# An antibody Fv against a NIL domain-containing protein

A tyrosine ends the chain of this target, a NIL domain-containing protein from Cyanobacteriota, and both the heavy chain (HC) and light chain (LC) of the antibody Fv close around it. None of these antibodies has been made or assayed, so every structure and binding effect is a prediction.

Target sequence: MTFNRYQPLNRIRLRLEIPASSYQDPILSRLVSDFKLVVNITAAQLHQTLESYCDVELQGTPQQINQGLSYLRSINVRLTGKPNAAEDDWY

Starting design: VH: QVQLQESGPGLVKPSETLSLTCTVSGFSSSRKGVHWVRQAPGKGLEWLGVIHYTGIDDYNTPFTSRLTISVDTSKNQFSLKLSSVTAADTAVYYCARTRKKAFLHWGQGTLVTVSS VL: EIVLTQSPDFQSVTPKEKVTITCRASQSVRSDLHWYQQKPDQSPKLLIKHASTLQSGIPSRFSGSGSGTDFTLTINSLEAEDAATYYCQQSDLIERTFGQGTKLEIK

Predicted structure:
């Protein structure tokens, strides 16, 4: 077997703004299980009937991160940069 | 000290692909993205997209079908390709880099004219 | 998409007067709102970051205020060199947007 398994890992920090309509979606679980991301939760405010937020650190290959971000946009999660995460050069 | 410089052809024919390169020099950081912004003559600024050095990217929604932003890490170069251009794509194209989410560093801009 | 609407679009101003330019966002951008100055044939130049923080090297006659949806750029005692177009820009979303611009001319 001769294939290369190395994938460079990256880490980005975001706030996920989760609409009340997406409350029942298992967002963090899917990011891990379906998109193979390492997810570190650094803050959260969760509501059933109001908009929630979740501050996360996503770690994975660029391809995994791009697929995860596409999923989040597809379910109307707003993606914002975290305050004071300015050393993250993603944006 | 960060410097960005756009380069590419100044004239592109309608329906063809516009290709630009942004070369970044000075302070090197593999963790920073490059943004592309354009400005049609006499008009305002329009954000096109961003790419991280690793290839993580995002695009302004109207451009998702025509726009590709890429990076060549060996040359410290970021590229923009916009397909199927029309006269509406005539603009000065800038590459820019953020500091704490604000656009602190801008290239000088390059004018691209789409004309028969 | 977050739409930023500036007011006014254009203003002719006498030197040494106070100038106020507003930016209204279609939804809250918290304090992730920045102001740029652009002179003819030049790249935009960052003036104010995060609503109210003056960028290093920018004259103190420039100031910014606001949060949420309503933001203001103020130029106290306008100088001739301040004739330019001014843009607000939000970075609350990764997908950035700019205001339409405000052109200032000197009488």
């Amino acid at each position: 077997m001769t294939f290369n398994r190395y994938q460079p890992l990256n880490r980005i920090r975001l706030r996920l703004e989760i609409p009340a309509s997406s409350y029942q979606d298992p967002i963090l679980s899917r990011l891990v299980s379906d998109f193979k991301l390492v997810v570190n939760i650094t803050a959260a405010q969760l509501h059933q009937t109001l908009e929630s937020y979740c501050d996360v650190e996503l770690q994975g290959t660029p391809q995994q991160i791009n697929q995860g971000l596409s999923y989040l946009r597809s379910i109307n999660v707003r993606l914002t940069g975290k305050p004071n995460a300015a050393e993250d050069d993603w944006y | 000290q960060v410097q960005l410089q756009e380069s590419g052809p100044g004239l592109v024919k309608p329906s063809e692909t516009l290709s630009l390169t942004c070369t970044v020099s000075g302070f090197s950081s593999s963790r920073k993205g490059v943004h592309w912004v354009r400005q049609a003559p006499g008009k305002g600024l329009e954000w096109l997209g961003v790419i991280h050095y690793t290839g993580i990217d995002d695009y302004n929604t109207p451009f998702t079908s025509r726009l590709t932003i890429s990076v060549d890490t060996s040359k410290n170069q970021f590229s923009l390709k916009l397909s199927s251009v029309t006269a509406a794509d005539t603009a000065v194209y800038y590459c820019a880099r953020t500091r704490k989410k604000a656009f602190l560093h801008w290239g000088q801009g390059t004018l691209v004219t789409v004309s028969s | 998409e977050i739409v930023l609407t500036q007011s006014p679009d254009f203003q002719s101003v006498t030197p040494k007067e106070k100038v106020t330019i507003t930016c209204r966002a279609s939804q809250s951008v918290r304090s992730d709102l920045h102001w740029y100055q652009q002179k003819p044939d030049q790249s935009p130049k960052l003036l104010i970051k995060h609503a109210s923080t003056l960028q290093s090297g920018i004259p103190s006659r420039f100031s910014g205020s606001g949060s949420g949806t309503d933001f203001t750029l103020t130029i106290n005692s306008l100088e001739a060199e301040d004739a330019a177009t001014y843009y607000c820009q939000q970075s609350d979303l990764i997908e950035r947007t700019f205001g339409q611009g405000t052109k200032l001319e000197i009488k």

Numbering is sequential along each chain. That tyrosine, target Y91, follows W90 and the acidic E87, D88 and D89 in the target's tail. The site also includes a helix carrying P62, I65, N66 and R73, and a strand carrying R78 and L79. Each design is built on and compared with the best so far, the incumbent.

## CDR-H2, CDR-H1 and their surroundings

The first design changes HC D to N at position 58, and computed binding goes up sharply. The aspartate forms a salt bridge with target R73, whereas the asparagine offers it a hydrogen bond. Hydrogen bonds also appear from HC H52 to target D88, HC T98 to target D89, and the LC D92 backbone to target T80. A neutral amide may cost less to take out of water and let the loops settle. This design becomes the incumbent.

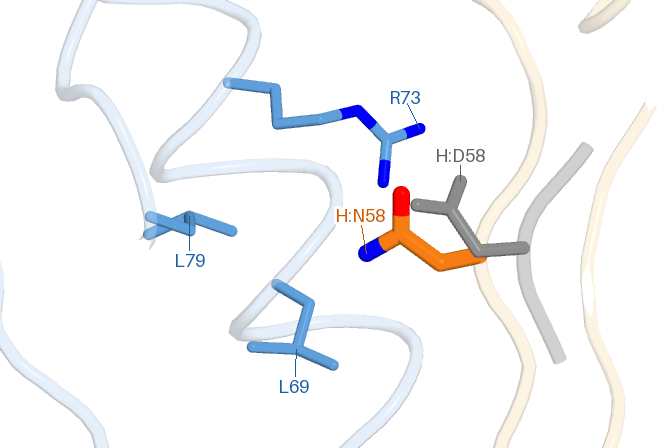
HC D to N at position 58, with the old side chain gray, the new one orange, and target L69, R73 and L79 blue. Dashes in these pictures mark polar contacts in a single prediction; the description keeps to bonds found in a majority of the models.

Pairing HC I to R at position 56 with LC R to K at position 96 gives a predicted loss. The isoleucine lies against target N10, P62, I65 and W90; in a shifted pose, its replacement reaches target R11, R13 and E57 instead. The LC lysine gives up the arginine's packing and hydrogen bond with target Y91. Either change could be responsible, and neither is kept.

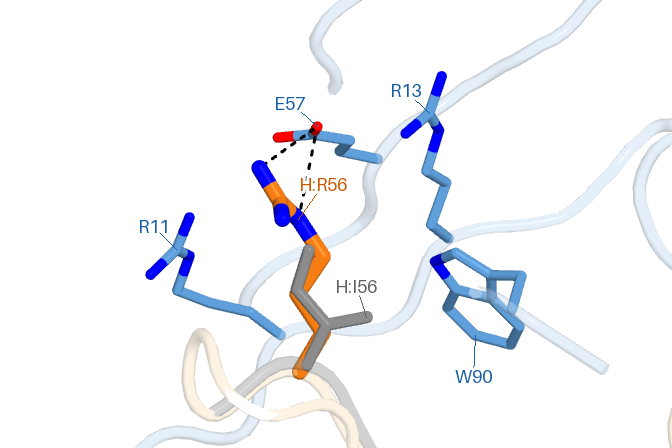
HC I to R at position 56, with the old binder laid onto the new pose, near target R11, R13, E57 and W90.

Changing HC R to K at position 31 leaves computed binding about level. The arginine's salt bridge with target E87 gives way to a glancing contact with D88, suggesting that this CDR-H1 ion pair adds little. The incumbent stays.

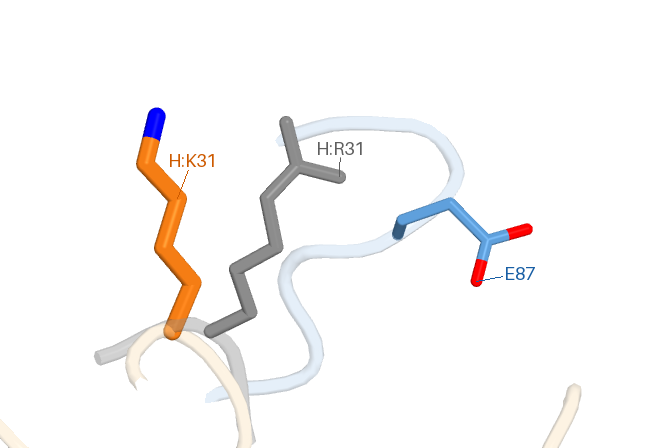
HC R to K at position 31, beside target E87.

HC G to A at position 55 and HC Y to L at position 59 together bring a large predicted loss. In the incumbent, the glycine backbone hydrogen-bonds to target N66 and the tyrosine grazes target R73. The new design cannot be placed reliably, so contacts offer no explanation, though the loop may need a backbone shape that glycine adopts easily. Both changes are dropped.

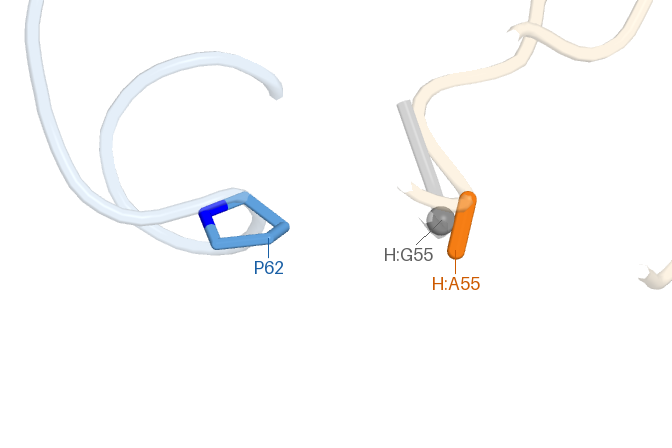
HC G to A at position 55, near target P62.

The next design combines HC R to H at position 31, HC G to Y at position 55, HC I to Y at position 56 and LC I to K at position 94. Computed binding falls steeply, and no dependable pose emerges. Besides altering the HC contact residues already described, it puts a charge where LC I94 pairs backbones with target L79 and nestles against L79, T80, G81, W90 and Y91. The cause cannot be singled out, and the incumbent stands.

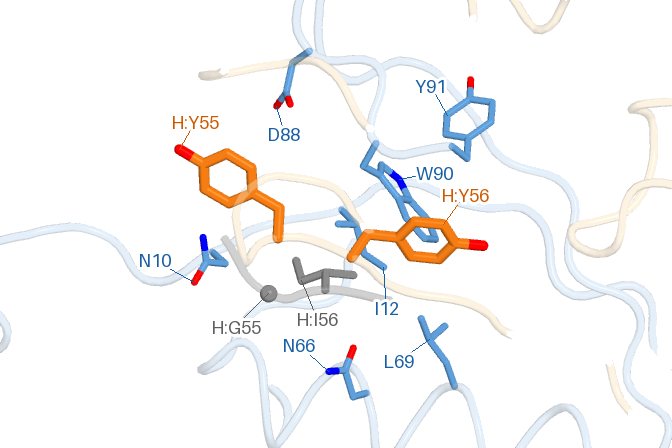
HC I to Y at position 56 and G to Y at position 55, laid onto the earlier pose, with target N10, I12, N66, L69, D88, W90 and Y91.

With HC R to K at position 31 and HC D to F at position 57, computed binding goes up. The lysine again trades the bridge to target E87 for a faint touch on D88. The phenylalanine keeps the backbone hydrogen bond to target N66 and adds packing against it, while HC V50 now meets target Y91. Since the lysine alone makes little difference, the ring probably supplies the gain. Both changes enter the incumbent.

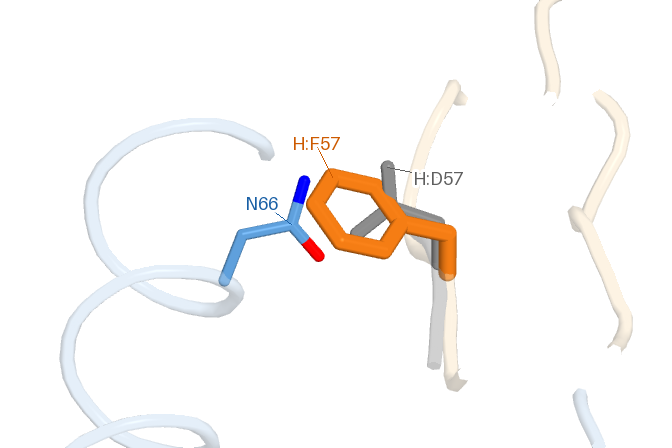
HC D to F at position 57, beside target N66.

A design with HC I to Y at position 56 and LC R to K at position 30 shows a large predicted loss. The tyrosine leaves target P62, I65 and W90 for R11, R13, E57 and Y91, and the shifted pose breaks CDR-H2's backbone hydrogen bonds to target N66. The lysine preserves the salt bridge with target E17. A similar shift accompanies arginine at HC 56, hinting that larger polar residues fit poorly there, although neither is tried alone. The design is set aside.

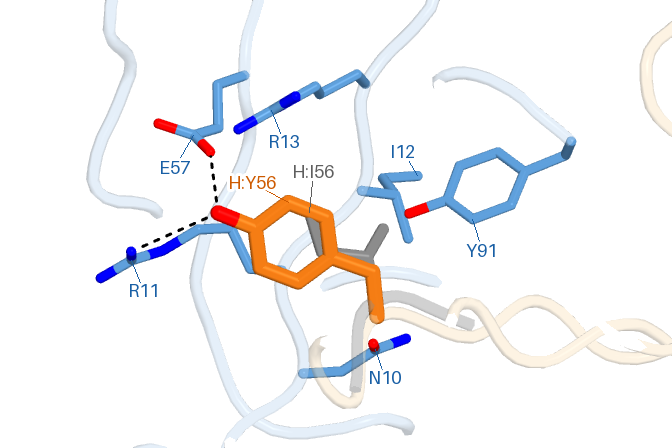
HC I to Y at position 56, with the old binder laid onto the new pose, among target N10, R11, I12, R13, E57 and Y91.

## The loops around the target's tail

Changing HC K to F at position 32, HC F to Y at position 57, HC K to R at position 100 and LC L to D at position 93 yields a predicted gain. HC 32, previously without a stable contact, now brushes target E87 and D88, and HC 57 holds target N66 as before. HC 100 exchanges a backbone hydrogen bond to target D89 for backbone pairing and packing with A86, while neighbouring HC R99 gains a salt bridge with target E87.

At LC 93, a salt bridge replaces simple packing against target R78. Better charge matching may explain the gain, but no single change can claim it. All four are carried forward.

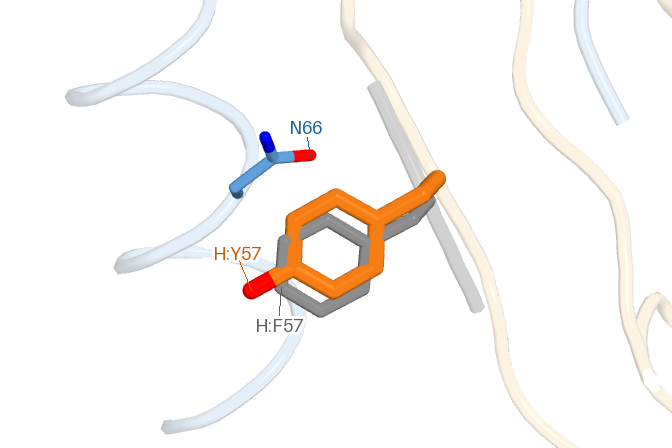
HC F to Y at position 57, beside target N66.

HC K to Y at position 101 with LC R to L at position 96 sends computed binding down. The tyrosine still lies against target P83 and Y91 but lacks the lysine's hydrogen bond to Y91. The leucine hardly reaches that residue, losing the arginine's packing and its bond to the Y91 backbone. The end of the target chain seems to prefer positively charged donors, and the incumbent keeps both.

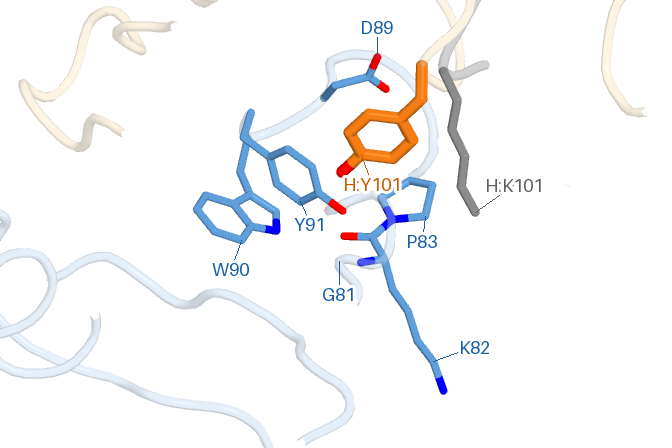
HC K to Y at position 101, with target G81, K82, P83, D89, W90 and Y91.

Four HC changes, H to Y at position 52, Y to L at position 57, N to L at position 58 and R to K at position 100, produce a predicted loss. HC 52 loses its hydrogen bond to target D88, although it now bonds to W90 and rests against D89 and Y91. HC 57 stops packing against target N66, HC 58 still only skims target R73, and HC 100 lets go of target A86. The loss may be spread over several sites, and nothing is kept.

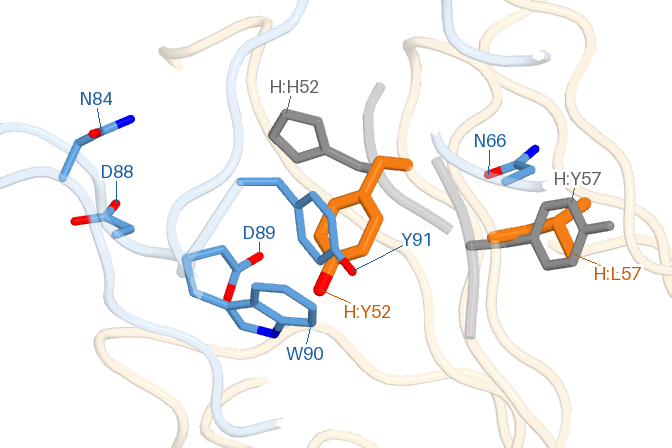
HC H to Y at position 52 and Y to L at position 57, with target N66, N84, D88, D89, W90 and Y91.

Another design takes HC F to K at position 32, HC H to F at position 52, HC Y to T at position 57 and LC E to D at position 95. Computed binding drops sharply. The phenylalanine contacts target W90 and Y91 but cannot hydrogen-bond to D88, and the threonine retains only the backbone bond to target N66. HC 32 remains peripheral, and LC 95 keeps its salt bridge with target R73 but not its packing. HC 52 and 57 are again plausible, unproven causes, and the incumbent holds.

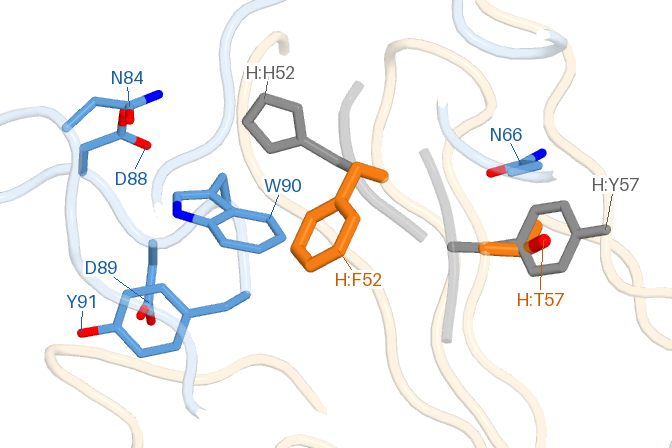
HC H to F at position 52 and Y to T at position 57, with target N66, N84, D88, D89, W90 and Y91.

Combining HC G to S at position 33 with LC S to W at position 91 causes a large predicted loss. Both original residues touch the target only lightly, whereas the new serine hydrogen-bonds to the target D89 backbone and the tryptophan presses on target Y91. These added contacts do not explain the result, though crowding might. Neither change is retained.

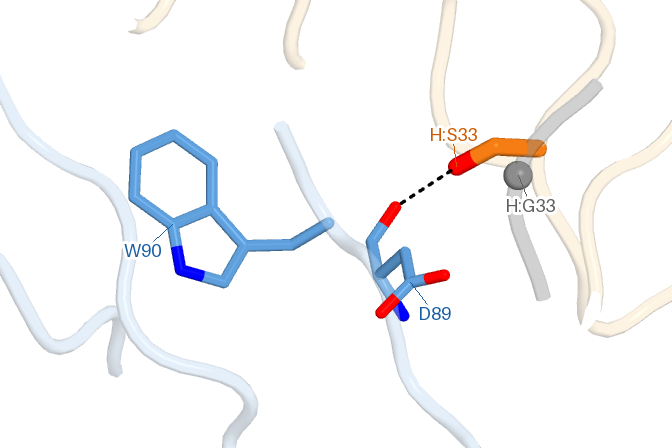
HC G to S at position 33, near target D89 and W90.

## CDR-L1 and CDR-L3

After a change of LC S to E at position 28, computed binding is essentially unchanged. Either residue hydrogen-bonds to target R78 through its backbone, which may be why the side chain matters little. The serine stays.

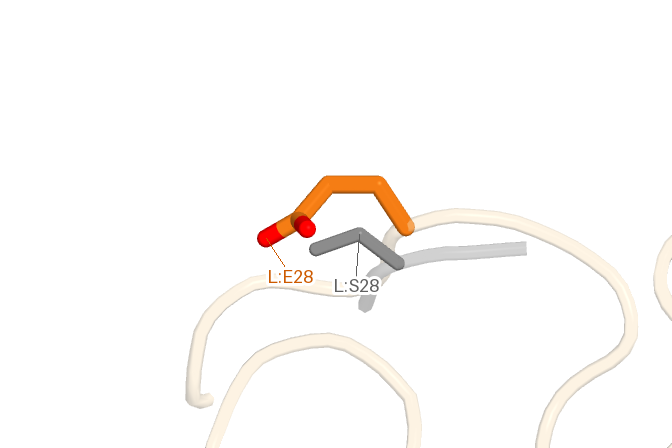
LC S to E at position 28, with no target residue near enough to draw.

HC Y to F at position 59 plus LC D to E at position 93 amounts to a predicted loss. HC 59, whose backbone bonds to target R73 in the incumbent, loses steady contact. The glutamate still forms a salt bridge with target R78, but LC S28 and D92 lose their bonds to that arginine. The longer acid may disturb this shared network, though the HC change could matter as much. Both are discarded.

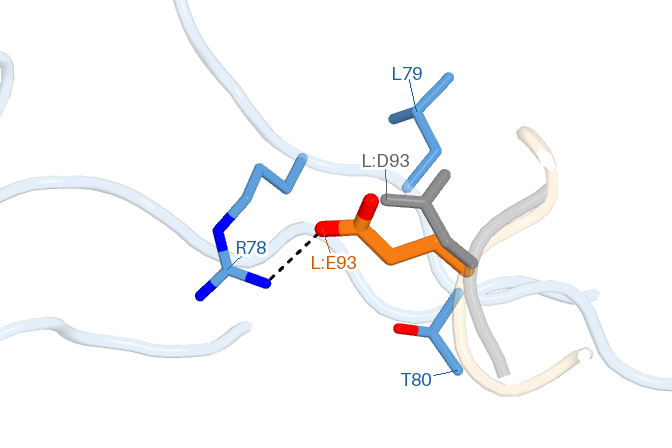
LC D to E at position 93, with target R78, L79 and T80.

On its own, LC S to W at position 91 drives computed binding far down. A light touch on target Y91 becomes full packing, but bonds vanish between HC H52 and target D88, LC S28 and target R78, and LC R30 and target E17. The bulky ring probably pries neighbouring contacts apart, and it could account for the earlier loss alongside serine at HC 33. The incumbent remains.

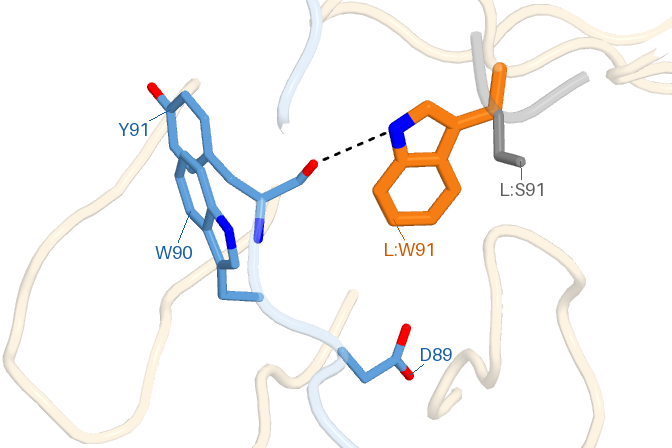
LC S to W at position 91, with target D89, W90 and Y91.

## The whole interface

The best design overall carries HC K31, F32, Y57, N58 and R100 with LC D93, a large predicted gain over the start.

Final design: VH: QVQLQESGPGLVKPSETLSLTCTVSGFSSSKFGVHWVRQAPGKGLEWLGVIHYTGIYNYNTPFTSRLTISVDTSKNQFSLKLSSVTAADTAVYYCARTRRKAFLHWGQGTLVTVSS VL: EIVLTQSPDFQSVTPKEKVTITCRASQSVRSDLHWYQQKPDQSPKLLIKHASTLQSGIPSRFSGSGSGTDFTLTINSLEAEDAATYYCQQSDDIERTFGQGTKLEIK

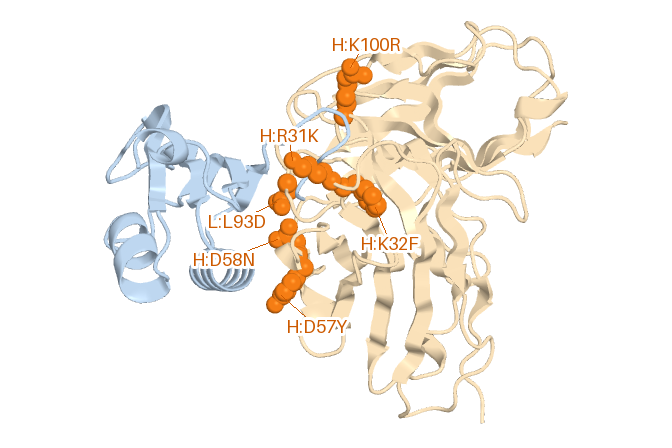
The final complex, with the target pale blue, the binder pale orange and side chains that differ from the start as orange spheres.

Around the target's acidic tail, the predictions favor hydrogen-bond donors and positive charge: HC R97 and R99 at E87, HC H52 at D88, HC T98 at D89, and HC K101 and LC R96 at Y91. Along the target's helix, they favor glycine at HC 55, a compact hydrophobe at HC 56, an aromatic ring at HC 57 and a neutral amide at HC 58, with LC E95 meeting R73. On the target's strand, they favor aspartates at LC 92 and 93 around R78 and isoleucine at LC 94 against L79.

The clearest things to avoid are aspartate at HC 58 and tryptophan at LC 91. Designs with several changes also argue, less directly, against large polar residues at HC 56 and against removing the donors to target D88 and Y91. An added contact is not enough for a predicted gain, so judge each change by what happens to the surrounding contacts too.